# Shaping a nanobody against a nucleotidyl transferase domain

The starting design is a nanobody (VHH) with this sequence: QVQLQESGGGLVQAGGSLRLSCTTSGFTFSIDYISWFRQAPGEEREFVGAINWKGTKTYYADSVKGRFTISRDNAKNTFYLQMNSLKTEDTAVYYCAALDKSRKYSYKYDYWGQGTQVTVSS

Its target is a polymerase nucleotidyl transferase domain-containing protein from Cyanophyceae, or possibly one domain of it: MGCSTAIRTIQDLQERRDELLAIFAKHGAHSVRIFGSVARGEATDKSDIDFLIDYDRNCTSAWFPGGLINDLESFLNSKVDITTVRGLSPLIAENVFQEAIEL

Computed backbone of the complex, before any changes:
Amino acid sequence: MGCSTAIRTIQDLQERRDELLAIFAKHGAHSVRIFGSVARGEATDKSDIDFLIDYDRNCTSAWFPGGLINDLESFLNSKVDITTVRGLSPLIAENVFQEAIEL
Amino acid sequence: QVQLQESGGGLVQAGGSLRLSCTTSGFTFSIDYISWFRQAPGEEREFVGAINWKGTKTYYADSVKGRFTISRDNAKNTFYLQMNSLKTEDTAVYYCAALDKSRKYSYKYDYWGQGTQVTVSS
């Protein structure tokens, strides 16, 4: 974690794609996409990294998604927010899907 | 700023009913929709239903459609989630949240309550 290494772009995440996907897979998550300010190119060093995922319900524990978030935040040194397809509000779903970018 | 507070949670037997309240305060003119979410242990927070500020449009998740009804107080700063025919899988912390009408496109809710526990026993 060097100075000024905050995640701000989709390219920053794509450079670490294989490692990120391994973390998601460890927690049963798949179909990983990025949305929010990173996807729109508007992120700052204070922005959350918003992930949209699907997951296997049989592979989670009572600590899901907390364990995934902890691992991702440790790896990326940035605040992470997890959104799932199943839990998504229909009032915002189309907007989220339209801006989401596959990792 | 907008503040939301849930109340009315508790223990209820399966098949029973419970009504939750969401009281809004602060700068509420910006609110487009009030929505209910719930989160059970080991799961993500999931959408339950929504009502627009005027109380004229409602939306429900398939898992609750026909059992839950969202309404608004005629006096206007309180919204209700009436839960009927409760099942043990409805056990969760229930949250109300508000969607800001000033955004052209919204992808996250702007305001959240602290949640109220609902426990459905068999």
């Amino acid at each position: 974690m060097g100075c000024s290494t905050a995640i701000r772009t989709i390219q920053d995440l794509q450079e670490r794609r294989d490692e990120l996907l391994a973390i998601f897979a460890k927690h049963g998550a798949h179909s990983v996409r990025i949305f929010g300010s990173v996807a729109r190119g508007e992120a700052t060093d204070k922005s959350d990294i918003d992930f949209l995922i699907d997951y296997d319900r049989n592979c989670t524990s009572a600590w899901f998604p907390g364990g995934l978030i902890n691992d991702l935040e440790s790896f990326l040194n940035s605040k992470v927010d997890i959104t799932t397809v199943r839990g998504l509000s229909p009032l915002i779903a189309e907007n989220v899907f339209q801006e989401a970018i596959e990792l | 700023q907008v503040q939301l507070q849930e109340s009315g949670g508790g223990l209820v037997q399966a098949g029973g009913s419970l009504r939750l309240s969401c009281t809004t305060s602060g700068f509420t003119f910006s609110i487009d929709y009030i929505s209910w979410f719930r989160q059970a242990p080991g799961e993500e927070r999931e959408f339950v239903g929504a009502i627009n500020w005027k109380g004229t449009k409602t939306y429900y998740a398939d898992s609750v459609k026909g059992r839950f009804t969202i309404s608004r107080d005629n006096a206007k700063n309180t919204f209700y989630l009436q839960m009927n025919s409760l099942k043990t899988e409805d056990t969760a912390v229930y949250y109300c949240a508000a969607l800001d009408k000033s955004r052209k496109y919204s992808y996250k809710y702007d305001y959240w309550g602290q949640g109220t526990q609902v426990t459905v026993s068999s």

Residues are numbered sequentially along each chain, not by an antibody scheme. The binder's Y33, F37, F47, Y59, L99 and Y109 gather around the target loop from S89 to I92. In the binder's CDR3 loop, S106 meets target N95, Y107 lies against target F35, G36 and R40, and K108 reaches a cluster of aspartates. From the binder's framework, G42 hydrogen-bonds to target A62, and E44 to target Y55 and T84.

All structures and outcomes here are computed, and none has been checked by experiment. Each round is compared with the reference, meaning the best design so far.

## CDR3 and its CDR1 neighbors

Binder S106 makes a backbone hydrogen bond to target N95. What does S106→P do? The variant is predicted to bind better and becomes the reference. Proline keeps the bond and also rests against target I92. A nonpolar side chain probably suits this spot, and the ring may steady the loop.

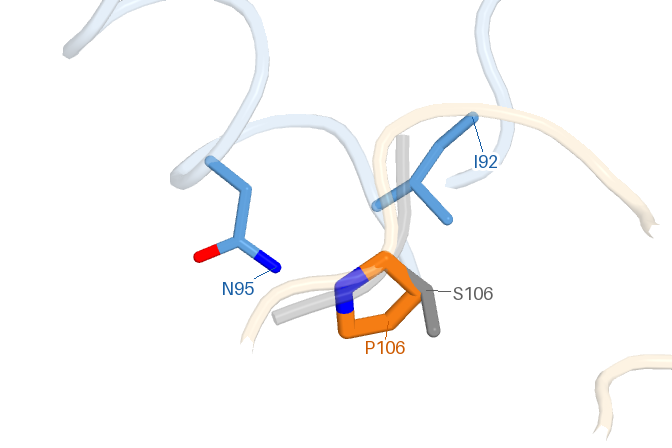
S106→P beside target I92 and N95, with the old side chain gray, the new one orange and target residues blue. Only one of the repeated predictions is pictured each time, with dashes for its possible hydrogen bonds; the text counts only contacts that most of the models share.

Binder L99 nestles against target L91 and I92. Can methionine, also hydrophobic, stand in through L99→M? Predicted binding is far worse, with no reliable placement on the target, so leucine stays. Its branched shape may fit here in a way that the longer, more flexible methionine cannot.

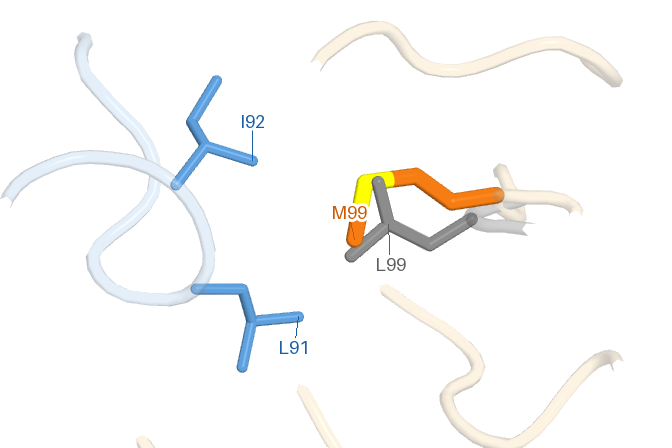
L99→M with target L91 and I92.

Binder P106 touches target I92 and N95, while Y107 covers target F35, G36 and R40. What if both become charged, through P106→D and Y107→R? This pair is predicted to bind far worse and is dropped. No trustworthy complex emerges. Charges may be costly beside these hydrophobic target residues, though neither swap can be blamed alone.

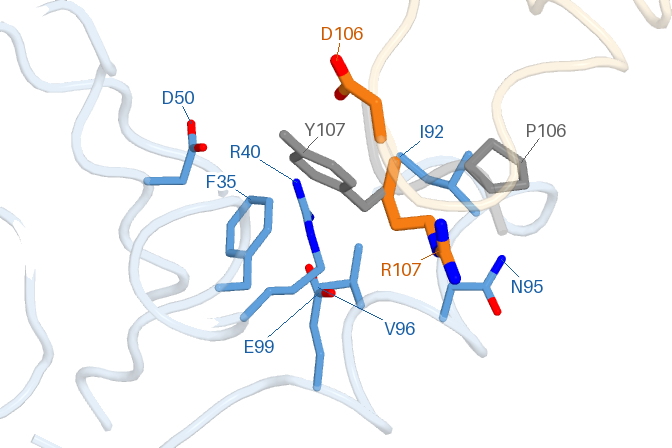
P106→D and Y107→R among target F35, R40, D50, I92, N95, V96 and E99.

Binder Y33, in CDR1, leans on target L91. How does Y33→W fare alongside Y107→I, which removes the ring lying on target F35, G36 and R40? Together they are predicted to bind better, and both enter the reference. W33 still meets target L91, while I107 keeps target F35 and trades G36 and R40 for the helix residues N95 and V96. The broader ring at 33, the aliphatic fit at 107, or both could be responsible.

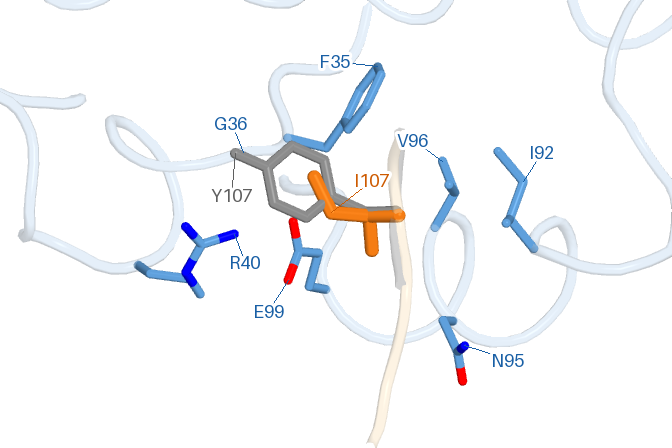
Y107→I amid target F35, G36, R40, N95 and V96.

Binder K101 has no lasting contact with the target. Does K101→L matter? The design is predicted to bind worse, so lysine remains. Leucine finds no stable partner either, and binder P106 loses its contact with target I92. An indirect effect on loop shape is possible, but the contacts do not settle the cause.

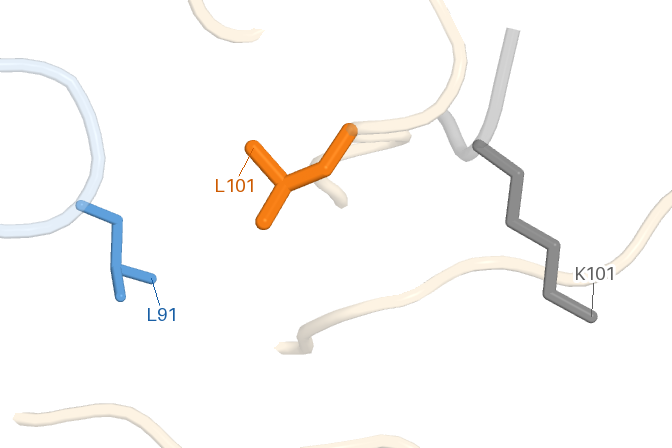
K101→L near target L91, with the old binder laid onto the new pose.

Binder S35 only grazes target L91, and binder Y105 rests on target N95. What follows from S35→G with Y105→E? Binding is predicted to be far worse, the binder's position is uncertain, and neither swap is kept. Glycine might loosen the scaffold, or glutamate might fail to replace the aromatic contact.

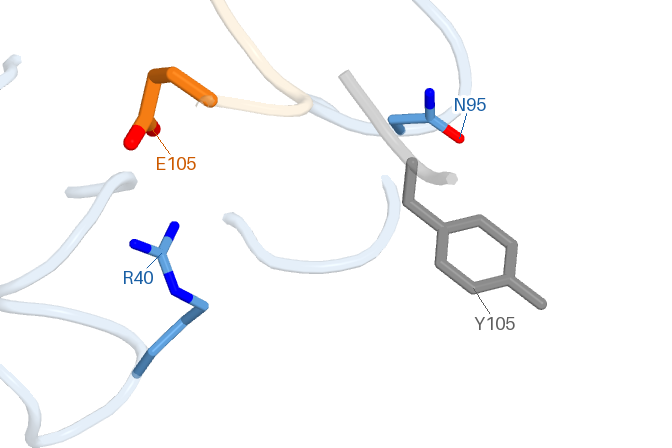
Y105→E near target R40 and N95, with the variant laid onto the earlier design's pose.

Binder P106 contacts target I92 and N95, and I107 touches target F35, N95 and V96. How do P106→S and I107→F compare? They are predicted to bind far worse, leaving the reference unchanged. Serine retains only the backbone bond to target N95, and phenylalanine meets target N95 and E99 but leaves F35 and V96. Serine has already trailed proline on its own, and the hydrophobic contacts lost at 107 may add to the cost.

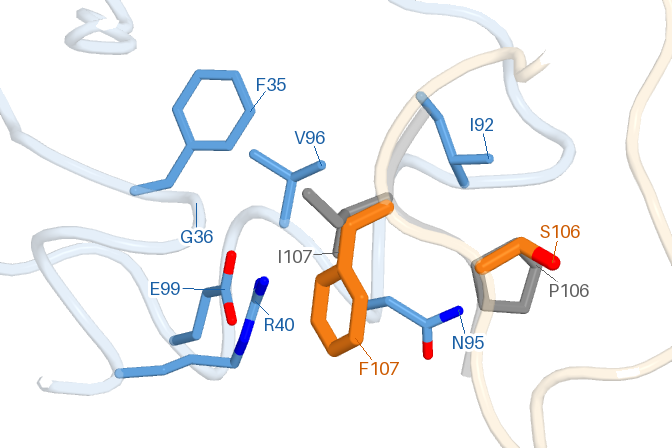
P106→S and I107→F with target F35, I92, N95, V96 and E99.

## Around the target's S89–I92 loop

Binder Y109 hydrogen-bonds to target S89 and presses against S89 and I92, while binder W33 covers target L91. What happens with W33→Y and Y109→R? The variant is predicted to bind far worse, has no dependable docking arrangement, and is set aside. Earlier references tolerate tyrosine at 33, so suspicion falls on arginine, which puts a flexible, charged chain where a ring sits.

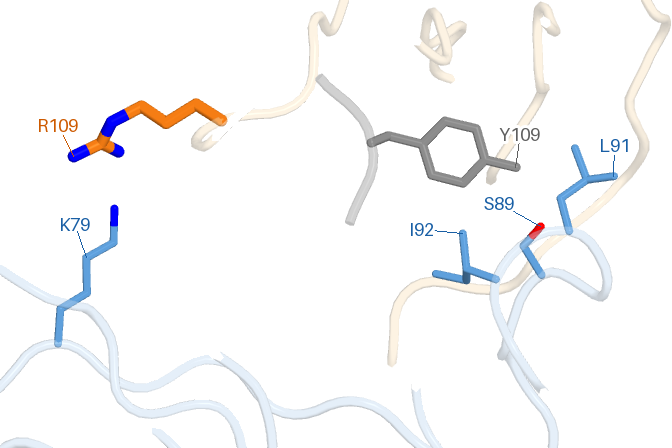
Y109→R near target K79, S89, L91 and I92, with the variant laid onto the earlier design's pose.

Binder Y59, in CDR2, lies against target P90 and L91. What if Y59→W accompanies Y109→V, at the position touching target S89 and I92? The prediction is far worse binding, without a credible bound structure, so both tyrosines stay. Valine cannot supply tyrosine's hydroxyl or reach, and tryptophan may crowd the target loop. Either could account for the result.

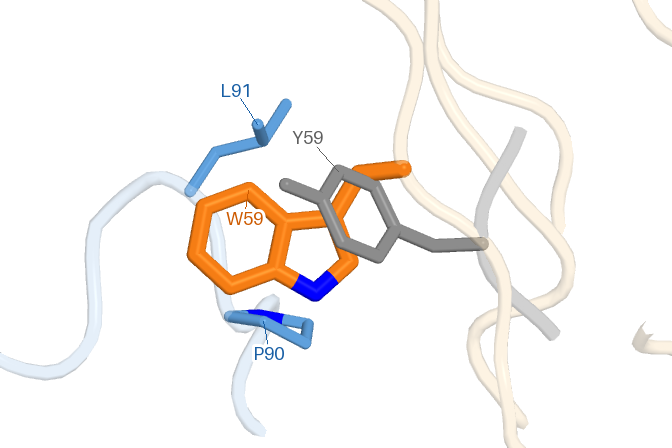
Y59→W beside target P90 and L91.

Take binder Y59 again, on target P90 and L91, and I107, on target F35, N95 and V96. Where do Y59→V and I107→V lead? This design is predicted to bind better and takes over as the reference. V59 only brushes target P90, V107 keeps isoleucine's partners and adds target E99, and binder K108 now also sits snugly against target D50. Smaller side chains may let the binder settle more closely, though their separate effects are unknown.

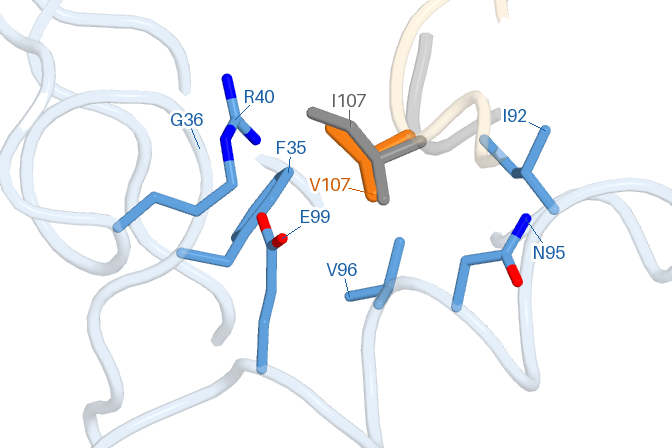
I107→V among target F35, N95, V96 and E99.

Binder V107 now touches target F35, N95, V96 and E99, and Y109 holds target S89 and I92. What comes of enlarging both, with V107→L and Y109→W? Far worse binding is predicted, and the reference stands. Leucine keeps valine's partners, while tryptophan still bonds to target S89 but shifts from I92 to L91. Binder V59 gains contact with target P90, yet framework F37 leaves target S89, and the backbone bonds from binder E43 to target F64 and binder F47 to target G87 disappear. The added bulk may lever the framework away.

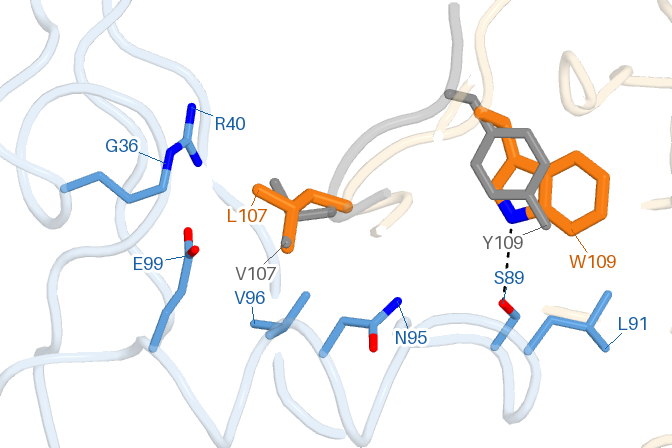
V107→L and Y109→W with target S89, L91, N95, V96 and E99.

## Along the target helix at N95

Binder P106 rests on target I92 and bonds through the backbone to N95. How does P106→E do? It is predicted to bind worse, so proline stays. The backbone bond survives, but the I92 contact goes, and binder Y105 parts from target N95. A carboxylate probably suits this partly hydrophobic spot poorly.

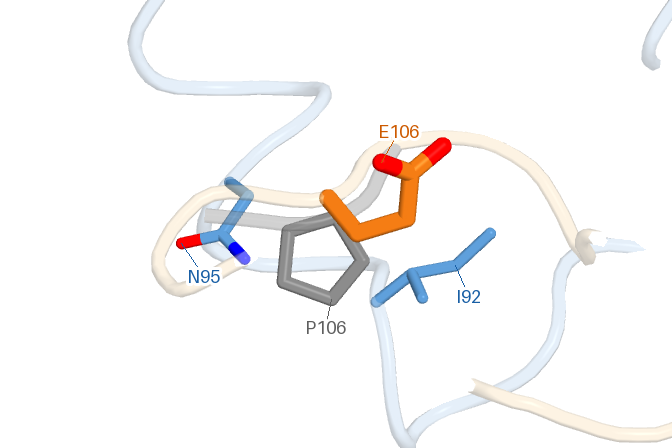
P106→E beside target I92 and N95.

Binder V107 sits among target F35, N95, V96 and E99. What does removing its side chain with V107→G do? Predicted binding is worse, and valine is retained. Glycine only skims target F35, I92 and V96, while binder Y105 and P106 lose their packing against target N95 and I92, respectively. Valine seems both to fill space and to hold its neighbors in place.

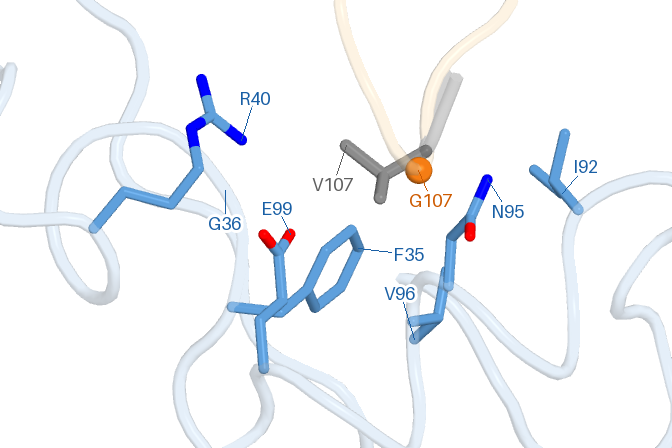
V107→G amid target F35, I92, N95, V96 and E99.

With binder P106 on target I92 and N95, and V107 between target F35 and the helix, what do P106→N and V107→Y bring? The pair is predicted to bind far worse and is not carried forward. Asparagine keeps just the backbone bond to target N95, and tyrosine meets target F35 and G36 but leaves the helix. Those losses plausibly outweigh a new salt bridge between binder E46 and target R86.

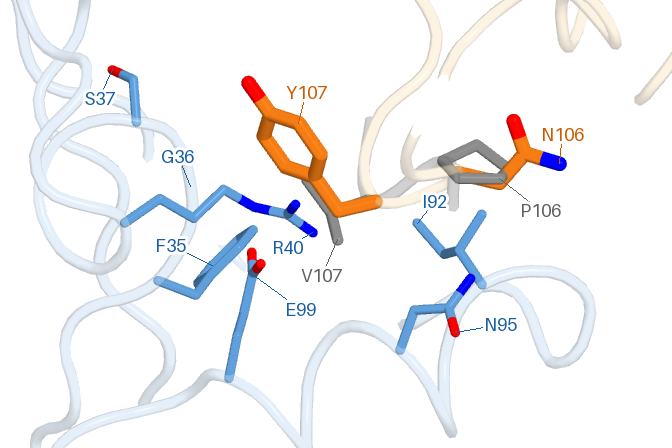
P106→N and V107→Y with target F35, G36, I92, N95 and E99.

What about P106→L, which puts leucine where the binder's proline meets target I92 and N95? It is predicted to bind about equally well, and the reference keeps proline. Leucine preserves the backbone bond without the I92 contact, while binder Y105 moves from target N95 to R40 and E42, hydrogen-bonding to the latter. These new contacts may compensate, or nonpolar character at 106 may matter more than the ring itself.

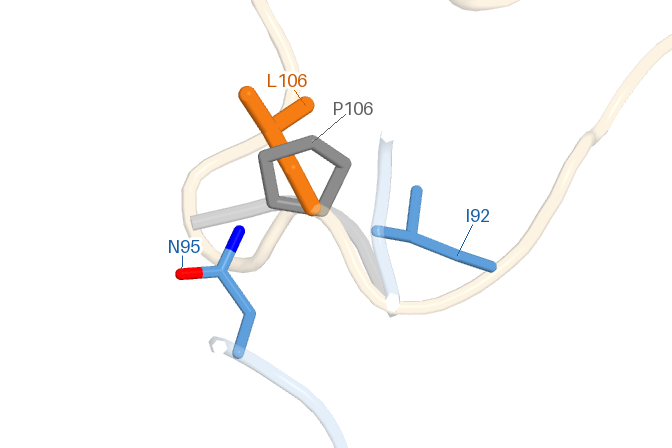
P106→L beside target I92 and N95.

## The target's aspartate cluster

Binder K108 forms salt bridges with target D48, D50 and D81, and lies against D50. How does K108→F fare? The variant is predicted to bind far worse, with no convincing position on the target, so lysine remains. An uncharged ring cannot pair with carboxylates, and losing that charge match is the likely cause.

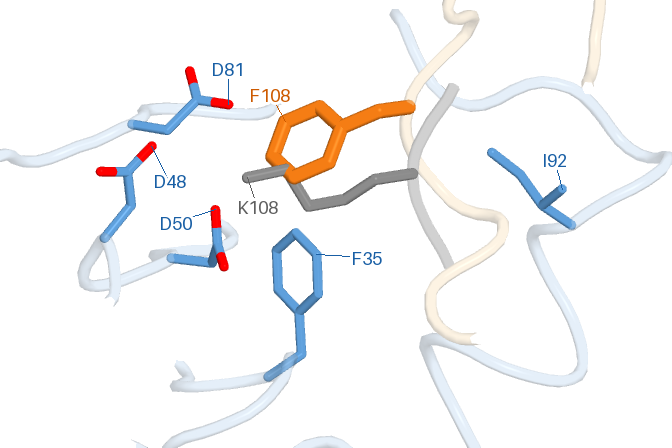
K108→F among target F35, D48, D50, D81 and I92.

## The interface as a whole

The best design overall carries Y33→W, Y59→V, S106→P and Y107→V: QVQLQESGGGLVQAGGSLRLSCTTSGFTFSIDWISWFRQAPGEEREFVGAINWKGTKTVYADSVKGRFTISRDNAKNTFYLQMNSLKTEDTAVYYCAALDKSRKYPVKYDYWGQGTQVTVSS

It is predicted to bind far better than the starting design, although confidence in its modelled interface is only moderate.

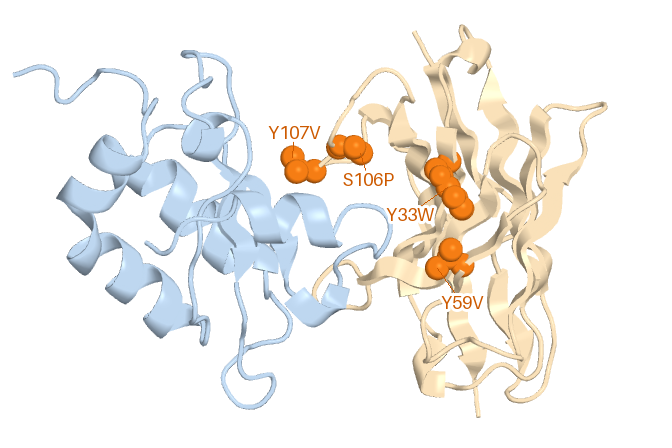
The whole final complex, with the target pale blue, the binder pale orange and side chains that differ from the start as orange spheres.

The predictions favor a binder that wraps the target's S89–I92 loop in hydrophobic side chains of the right shape: leucine at 99, tyrosine at 109 and an aromatic ring at 33, with a small valine sufficient at 59. The evidence at 33, 59 and 109 comes only from paired swaps. The binder's framework also carries the interface, through packing by F37 and F47, backbone bonds, and salt bridges from E43 to target R57 and from E44 to target R86.

In CDR3, the predictions favor a positive lysine at 108 facing the target's aspartates, nonpolar proline or leucine at 106, and compact, β-branched valine or isoleucine at 107, between target F35 and the helix. They disfavor methionine at 99, leucine in place of the outlying K101, polar or acidic side chains at 106, glycine at 107 and phenylalanine at 108. Combinations that replace Y109 or put a large side chain back at 107 are also predicted to bind far worse.